The target is the C-type lectin domain of human C-type lectin domain family 1 member A.

Target sequence: HGDNCYQFYKDSKSWEDCKYFCLSENSTMLKINKQEDLEFAASQSYSEFFYSYWTGLLRPDSGKAWLWMDGTPFTSELFHIIIDVTSPRSRDCVAILNGMIFSKDCKELKRCVCE

Starting minibinder: MEISSSEYRRILQEAQEFARRVVEEARREGRDVSPKEMQKAAAKFAKEKGFSPIERAILLMQVEDYMGEQ

A model of the two together, with the target as the first chain:
Amino acid sequence: HGDNCYQFYKDSKSWEDCKYFCLSENSTMLKINKQEDLEFAASQSYSEFFYSYWTGLLRPDSGKAWLWMDGTPFTSELFHIIIDVTSPRSRDCVAILNGMIFSKDCKELKRCVCE
Amino acid sequence: MEISSSEYRRILQEAQEFARRVVEEARREGRDVSPKEMQKAAAKFAKEKGFSPIERAILLMQVEDYMGEQ
């Protein structure tokens, strides 16, 4: 309940598998609507060591806009996506690590966070 | 927070060389490196090199990827 109720999981999965996992938990993948959401998610995921987590943000290819899973567009005024130089030209997905936002190959294994 | 492609690639190369060195040193001592041990060493490395927050994040992400491939 509440706007900032996130659940973090330790098992690493592809972006797609995290999507289905969150759905199976009656949840959705992380959506960041404002800077405070980013800071809260980072604070909740913080531990002695930093791990990356998939978010619900992706694009079909490098020529397309970034969209959240609910279809709403990403607002670049809120935060900047660091494009990993190894990220594919095709579909790529967005992960968070230590409050930083990266584009990565959607097939990479990263932890899930559901809300 | 922006970083040029050349700076990004430089940090990636430094991160890969660092991670490889840590694993090889441990192997010469007859032991494996845990993900937590590697991340702790990476944090120390970033501090010694004076990495900015973005450079540190790139290092940690690459180290995580490197360990996942081992």
């Amino acid at each position: 309940h509440g706007d900032n109720c996130y659940q973090f999981y330790k098992d690493s999965k592809s972006w797609e598998d995290c999507k289905y996992f969150c759905l199976s938990e009656n949840s959705t993948m992380l959506k960041i609507n404002k800077q405070e959401d980013l800071e809260f998610a980072a604070s909740q995921s913080y531990s002695e060591f930093f791990y990356s987590y998939w978010t619900g943000l992706l694009r079909p290819d490098s020529g397309k806009a970034w969209l959240w899973m609910d279809g709403t567009p990403f607002t670049s005024e809120l935060f900047h996506i660091i494009i990993d130089v190894t990220s594919p030209r095709s579909r790529d997905c967005v992960a968070i690590l230590n409050g930083m936002i990266f584009s990565k190959d959607c097939k990479e294994l990263k932890r899930c966070v559901c809300e | 927070m922006e970083i040029s492609s050349s700076e990004y690639r430089r940090i990636l190369q430094e991160a890969q060389e660092f991670a490889r060195r840590v694993v090889e040193e441990a192997r010469r001592e007859g032991r494996d490196v845990s993900p937590k041990e590697m991340q702790k060493a990476a944090a120390k490395f970033a501090k010694e090199k004076g990495f900015s927050p973005i450079e540190r994040a790139i290092l940690l992400m690459q180290v995580e990827d490197y360990m996942g491939e081992q």

All the structures and binding outcomes here are computed predictions, not measurements.

The first candidate changes the binder's leucine 12 to isoleucine and methionine 61 to glutamine. Leu12, in helix 1, grazes target Val85 and Thr86, while Met61, in helix 3, rests on target Ser52, Leu97, Phe102 and Lys104. As modeled, the pair appears to leave binding about the same, so the starting design remains the current lead. Gln61 still meets target Leu97 and Phe102 and hydrogen-bonds to Lys104, perhaps offsetting the salt bridges that binder Asp65 loses.

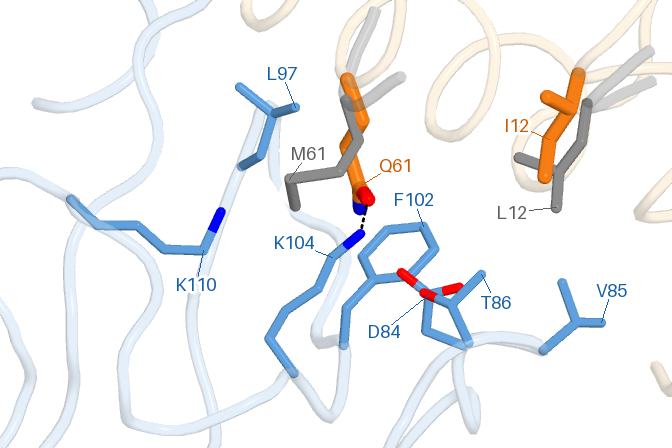
Methionine 61 to glutamine and leucine 12 to isoleucine near target Val85, Phe102 and Lys104, with old side chains gray, new ones orange and target residues blue. Each close-up shows one of several predicted models, with close polar atoms joined by dashes; the description keeps to bonds found in a majority of the models.

Next come methionine 1 to glutamine, leucine 60 to alanine and glutamate 64 to tyrosine. Met1, in the opening loop, touches target Met100. On helix 3, Leu60 meets target Phe50 and Leu97, and Glu64 lies against target Tyr51 while hydrogen-bonding to Ser52's backbone and side chain. Relative to the current lead, the set is predicted to be detrimental. No reliable bound structure emerges, so lost packing and hydrogen bonds are only a guess at the cause.

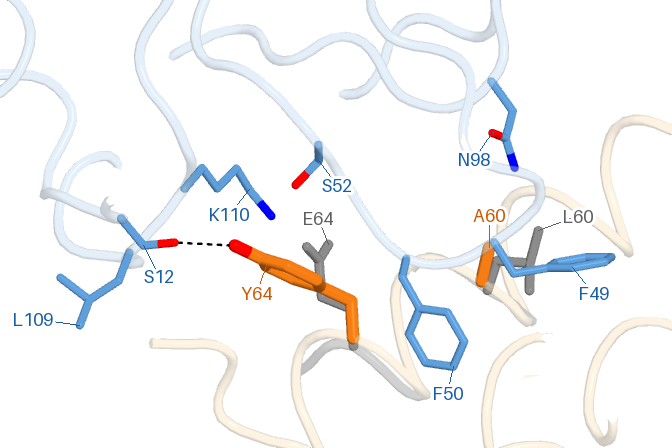
Glutamate 64 to tyrosine and leucine 60 to alanine, with target Phe49, Phe50 and Ser52.

Tyrosine 8 to methionine and glutamate 64 to tryptophan alter a helix 1 contact with target Asp84 and Val85, along with the partner of target Ser52. My read of the prediction: probably a loss in affinity. The binder cannot be placed with confidence, though tryptophan plausibly fails to replace a hydrogen-bond-accepting carboxylate.

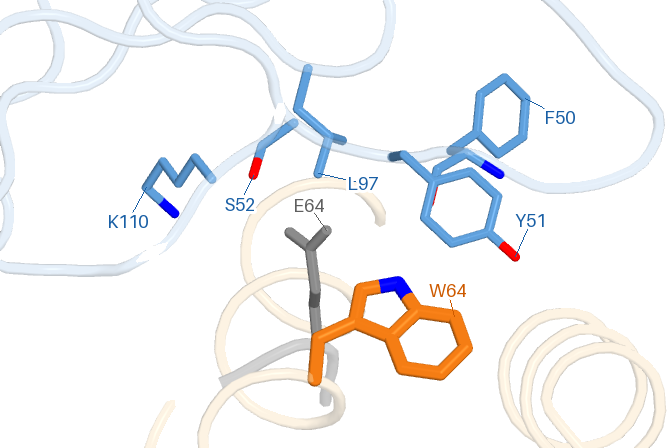
Glutamate 64 to tryptophan, overlaid on the earlier design's pose near target Phe50, Tyr51 and Ser52.

Now take methionine 1 to phenylalanine and leucine 60 to glutamine, where the old residues touch target Met100 and target Phe50 and Leu97, respectively. The computed binding call is no change. Phe1 settles against target His80 and Ile82, while Gln60 only brushes target Leu97 and Asn98. Either the new packing compensates, or binder Leu60 matters little here.

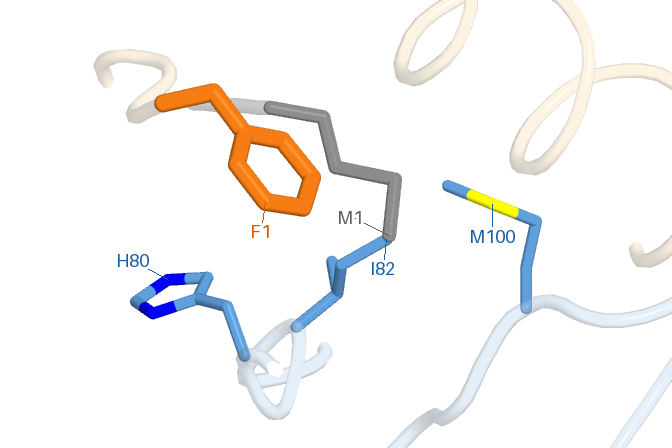
Methionine 1 to phenylalanine, with target His80, Ile82 and Met100.

Glutamine 39 to tyrosine comes with arginine 56 to phenylalanine. Gln39, in helix 2, leans on target Phe49, and Arg56, in helix 3, skims target Phe50 and Asn98. Carrying both, the binder is expected to be no different from the current lead. Tyr39 just reaches target Phe50 and Phe56 just reaches target Asn98, so the rings probably bury little surface. Binder Asp65 also loses its salt bridge to target Lys110.

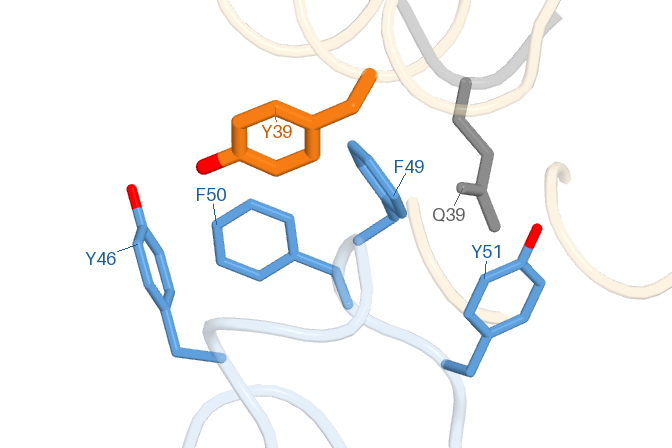
Glutamine 39 to tyrosine, with target Tyr46, Phe49, Phe50 and Tyr51.

Another candidate combines leucine 12 to alanine with aspartate 65 to glutamate. Leu12 lightly touches target Val85 and Thr86. Asp65, in helix 3, forms salt bridges with target Lys104 and Lys110, close to the like-charged Glu108. In the model this appears to enhance binding, and it becomes the current lead. Glu65 keeps the bridges, although it also nears target Asp84. Binder Ser5 now meets target Val85, binder Tyr8 reaches target Thr86, and binder Arg9 hydrogen-bonds to Val85's backbone. The smaller alanine may let helix 1 settle closer, but neither substitution is tested alone.

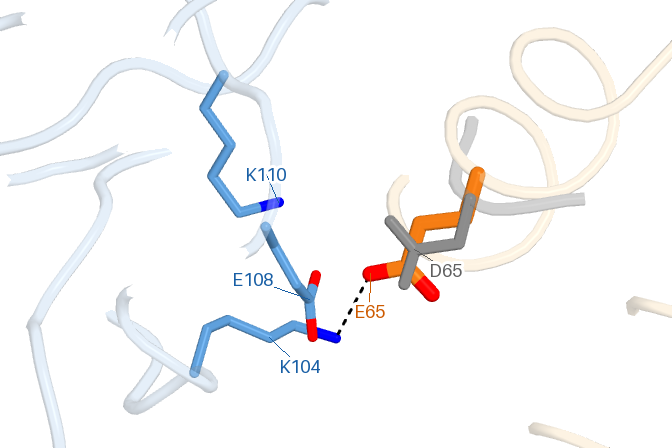
Aspartate 65 to glutamate, with target Lys104, Glu108 and Lys110.

On that background come isoleucine 54 to leucine and methionine 61 to glutamine. Ile54, in helix 3, contacts target Ile82, and Met61 covers target Ser52, Leu97, Phe102 and Lys104. The pair is predicted to be strongly detrimental relative to the current lead. Leu54 keeps its contact and Gln61 again bonds to target Lys104, but binder Glu65 loses target Lys110, and new packing appears around target Phe49 and Phe50. Since Gln61 is tolerated in the first candidate, leucine's shape or the changed background may be shifting the helix.

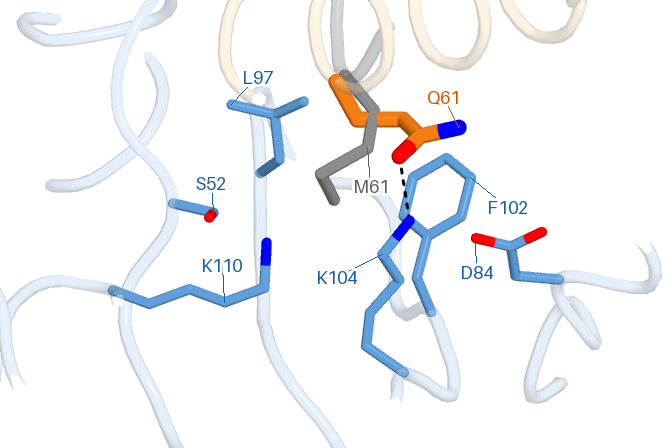
Methionine 61 to glutamine, with target Ser52, Leu97, Phe102 and Lys104.

Consider glutamate 2 to histidine with proline 35 to aspartate. Glu2, in the opening loop, touches target His80, and Pro35, in helix 2, touches target Phe49. I read the prediction as a probable gain in affinity, and both substitutions join the current lead. His2 has no consistent partner, whereas Asp35 rests against target Tyr51 and hydrogen-bonds to it. A carboxylate suits a tyrosine hydroxyl, making Asp35 the likelier contributor, though its effect isn't isolated.

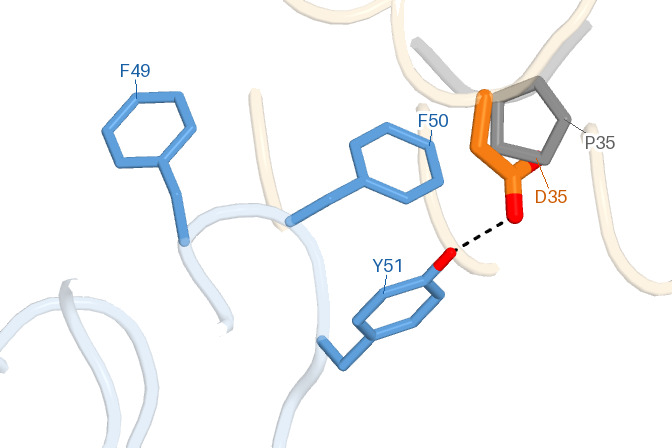
Proline 35 to aspartate, with target Phe49, Phe50 and Tyr51.

Methionine 1 to tryptophan, tyrosine 8 to glutamate and alanine 57 to valine arrive together. Met1 touches target Met100, Tyr8 spans target Ile82, Asp84, Val85 and Thr86, and Ala57, in helix 3, faces target Met100 and Phe102. The predicted call is a large loss. There is no trustworthy pose to inspect, but an acid near target Asp84 and crowding at binder position 57 are both plausible causes.

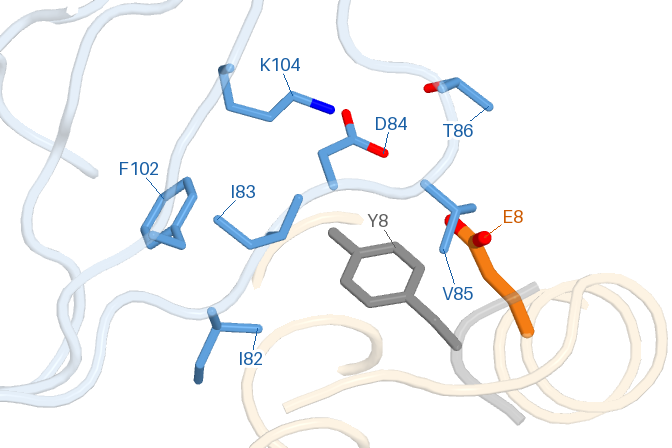
Tyrosine 8 to glutamate, with target Ile82, Asp84, Val85 and Thr86.

Arginine 56 to alanine and glutamate 65 to glutamine each remove a charge. Arg56 grazes target Asn98, and Glu65 pairs with target Lys104 near Asp84 and Glu108. With these, the binder is predicted to match the current lead, which stays. Ala56 makes no steady contact and Gln65 only skims target Lys104 and Glu108. Lost attraction and relieved repulsion may cancel, and new contacts from binder Tyr8 and Gln39 may help.

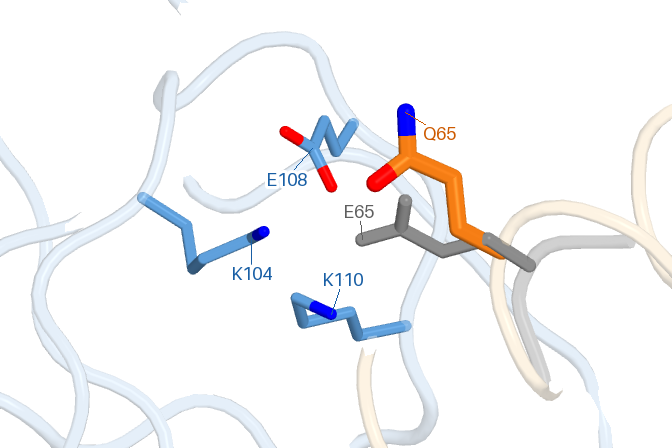
Glutamate 65 to glutamine, with target Lys104, Glu108 and Lys110.

Glutamate 64 to glutamine and glutamate 65 to aspartate change the partners of target Ser52 and Lys104, respectively. The modeled combination appears to impair binding. Yet Gln64 keeps the hydrogen bonds to target Ser52 and adds one to Phe50's backbone, while Asp65 bridges target Lys104 and Lys110. The contacts don't explain the drop. The charge at 64 may matter, or returning to Asp65 may undo some of the earlier gain.

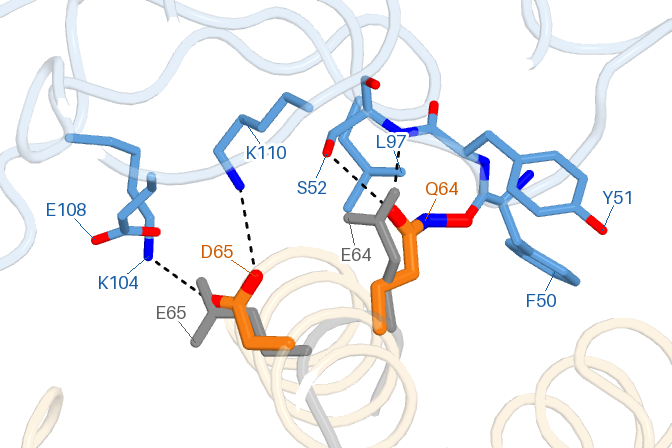
Glutamate 64 to glutamine and glutamate 65 to aspartate, with target Phe50, Ser52, Lys104 and Lys110.

Then there is arginine 56 to tryptophan with glutamate 64 to leucine. Arg56 brushes target Asn98, and Glu64 holds target Tyr51 and Ser52. Against the current lead, this is expected to be highly detrimental. Trp56 remains peripheral, and Leu64 lies against target Phe50 and Tyr51. Its hydrocarbon side chain cannot hydrogen-bond to target Ser52, which probably contributes to the loss.

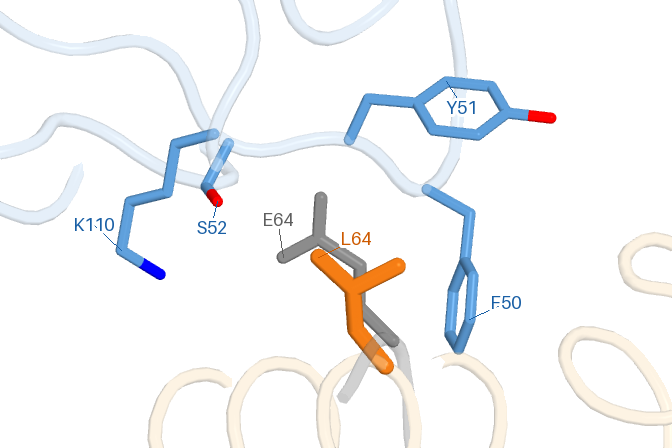
Glutamate 64 to leucine, with target Phe50, Tyr51 and Ser52.

Arginine 56 to phenylalanine is next paired with alanine 57 to tryptophan. Arg56 is at the fringe by target Asn98, while Ala57 sits against target Met100 and Phe102. My read of the model: probably a large loss in affinity. Trp57 additionally reaches target Ile82, Asp84 and Leu97, but binder Ser5 loses target Val85, and binder Tyr8 loses target Ile82 and Thr86. With Phe56 tolerated earlier, I suspect the bulky indole pushes helix 1 aside.

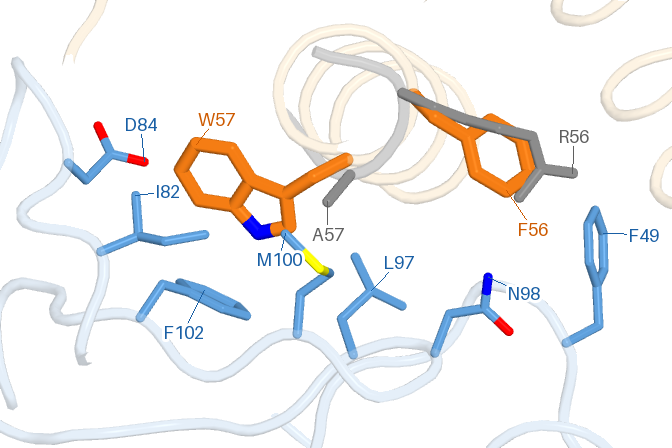
Alanine 57 to tryptophan and arginine 56 to phenylalanine, with target Ile82, Asn98, Met100 and Phe102.

The following candidate has methionine 1 to tyrosine, tyrosine 8 to phenylalanine and glutamine 39 to arginine. On the target, the old residues touch Met100, the loop around Val85, and Phe49 and Phe50, respectively. The computed call is a large loss. Tyr1 adds a backbone hydrogen bond to target His80, Phe8 keeps the same neighbors, and Arg39 leaves target Phe50 for the backbone of Ser47 and Glu48. That shift or the missing hydroxyl at binder position 8 could be responsible, but the contacts give no clear answer.

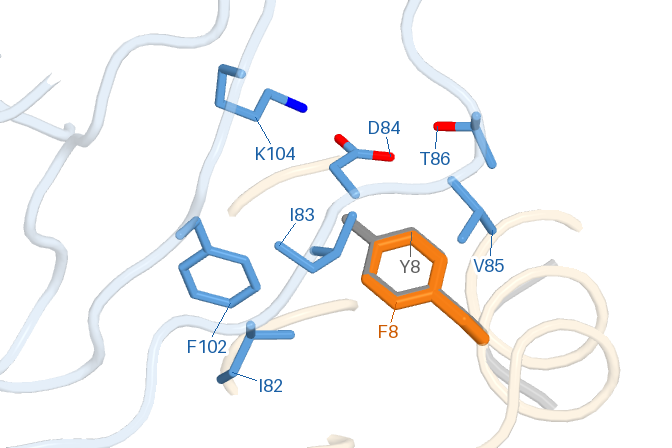
Tyrosine 8 to phenylalanine, with target Ile82, Asp84, Val85 and Thr86.

Arginine 56 to glutamine and glutamate 64 to tyrosine revisit the light contact with target Asn98 and the hydrogen bonds to target Ser52. Carrying them, the binder is predicted to be far weaker than the current lead. Its placement is uncertain, as with the earlier aromatics at 64, suggesting that a large ring suits this site poorly.

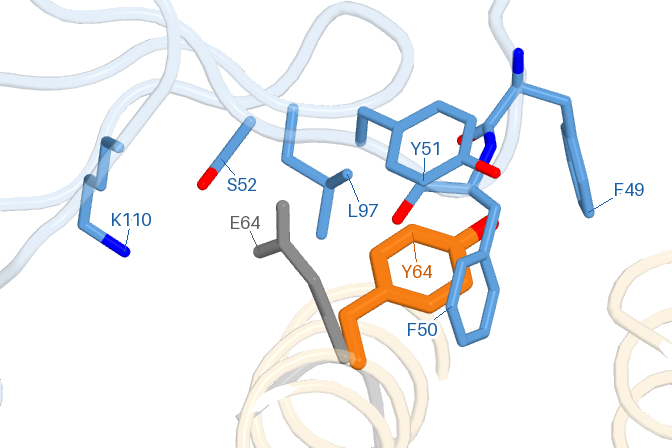
Glutamate 64 to tyrosine, overlaid on the earlier design's pose near target Phe50, Tyr51 and Ser52.

Valine 23 to alanine, in helix 1, accompanies glycine 68 to asparagine and glutamate 69 to arginine, in helix 3. None of the old residues consistently touches the target. As modeled, the set appears to enhance binding, and it becomes the current lead. Of the new residues, only Asn68 makes steady contact, hydrogen-bonding to the backbone of target Leu109. Elsewhere, binder Gln39 bonds to target Phe50's backbone, binder Leu60 meets target Leu97, and binder Glu64 gains a salt bridge to target Lys110. Asn68 may secure the helix end, though the other substitutions could act indirectly.

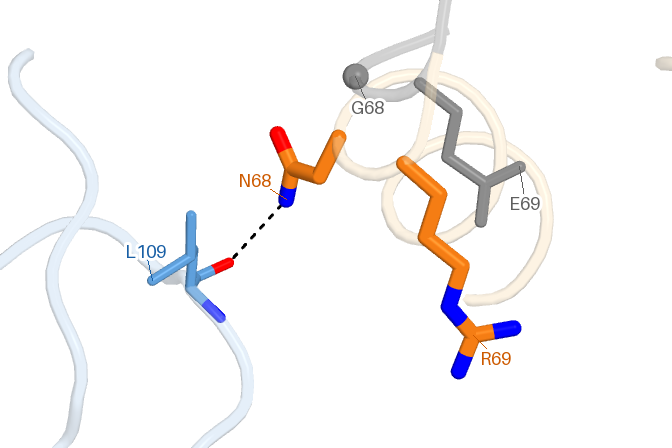
Glycine 68 to asparagine and glutamate 69 to arginine, with target Leu109.

From there, take glutamine 39 to glutamate and isoleucine 58 to lysine. Gln39 contacts target Phe49 and Phe50, bonding to the latter's backbone, and Ile58, in helix 3, rests on target Phe102. The pair is predicted to be very detrimental relative to the current lead. Glu39, lacking an amide donor, loses the backbone bond. Lys58 trades its packing for a salt bridge to target Asp84, near the like-charged Lys104, and binder Ser5 and Tyr8 lose contacts. The new bridge apparently cannot repay those costs.

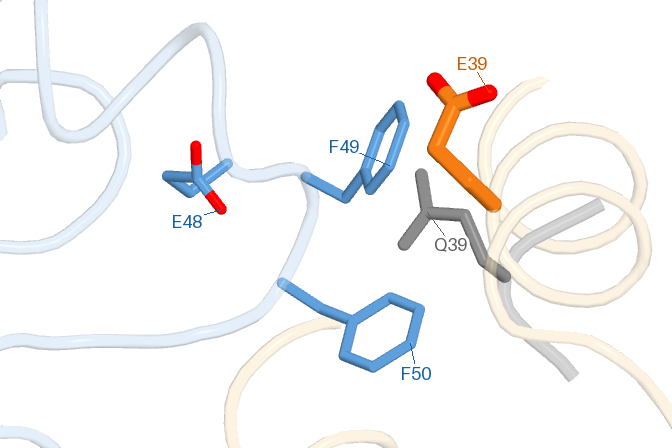
Glutamine 39 to glutamate, with target Glu48, Phe49 and Phe50.

Isoleucine 54 to phenylalanine comes with glutamate 64 to alanine. Ile54 touches target Ile82, and Glu64 now engages target Phe50, Tyr51, Ser52 and Lys110. I read this prediction as a probable steep fall in affinity. Phe54 stays on target Ile82, while Ala64 offers only nonpolar contact with target Phe50 and Leu97. Contacts also rearrange at binder Met1, Tyr8 and Asn68, so the missing carboxylate, the larger ring or both may be reseating the binder.

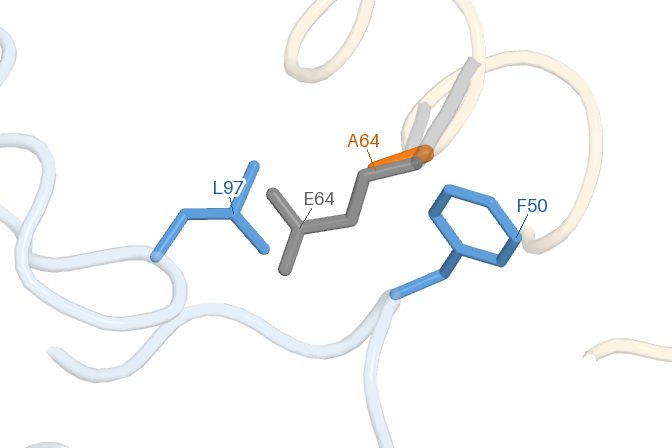
Glutamate 64 to alanine near target Phe50 and Leu97, with the old binder overlaid on the new pose.

Another candidate combines tyrosine 8 to phenylalanine, leucine 60 to phenylalanine and glutamate 64 to lysine. Tyr8 covers the target's Val85 loop and Phe102, Leu60 meets target Phe50 and Leu97, and Glu64 bonds to target Ser52 and Lys110. The modeled call is a large loss. Phe8 keeps its neighbors, Phe60 moves to target Phe49, and Lys64 retains only packing against target Phe50 and Tyr51. Binder Gln39 and Asn68 lose their bonds to the target backbone too. Charge reversal near target Lys110 is my main suspect, though it isn't isolated.

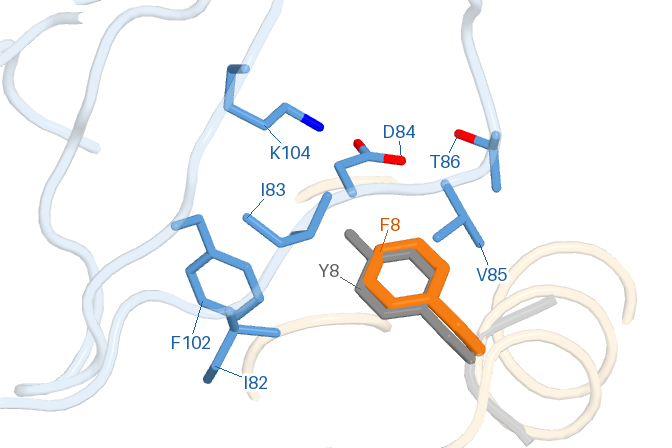
Tyrosine 8 to phenylalanine, with target Ile82, Val85, Thr86 and Phe102.

The best design overall carries glutamate 2 to histidine, leucine 12 to alanine, valine 23 to alanine, proline 35 to aspartate, aspartate 65 to glutamate, glycine 68 to asparagine and glutamate 69 to arginine. It is predicted to bind far better than the start, with a confidently modeled interface.

Final sequence: MHISSSEYRRIAQEAQEFARRVAEEARREGRDVSDKEMQKAAAKFAKEKGFSPIERAILLMQVEEYMNRQ

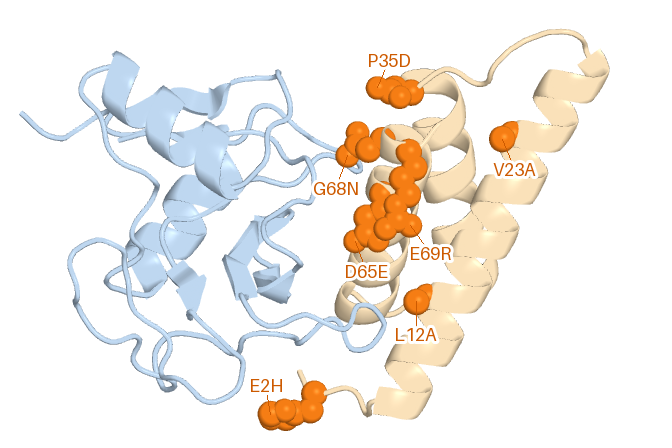
The final complex, with the target pale blue, the binder pale orange and side chains that differ from the start as orange spheres.

For this target, the predictions favor a nonpolar helix face bordered by well-placed hydrogen bonds. Binder Ile54, Ala57, Ile58, Leu60 and Met61 cover target Phe50, Ile82, Leu97, Met100 and Phe102. Position 57 seems best kept small and 58 hydrophobic, while glutamine is tolerated at 60 in one pairing and only inconsistently at 61. The most consistent preference is glutamate at 64, facing target Ser52 and Lys110. Every candidate replacing it fares worse, even with glutamine, although each carries other substitutions too.

Around that core, the predictions favor binder Tyr8 against the target's Val85 loop, a small residue at 12, and polar partners for target Tyr51 and the Phe50 and Leu109 backbones, supplied by binder Asp35, Gln39 and Asn68. Binder position 56 looks permissive, and 65 need not be charged. They disfavor candidates with bulk at 57, new charges at 8, 39 or 58, or aromatic, aliphatic or basic residues at 64. Extra contacts at one position are a poor trade when helix 1 loses its own in return.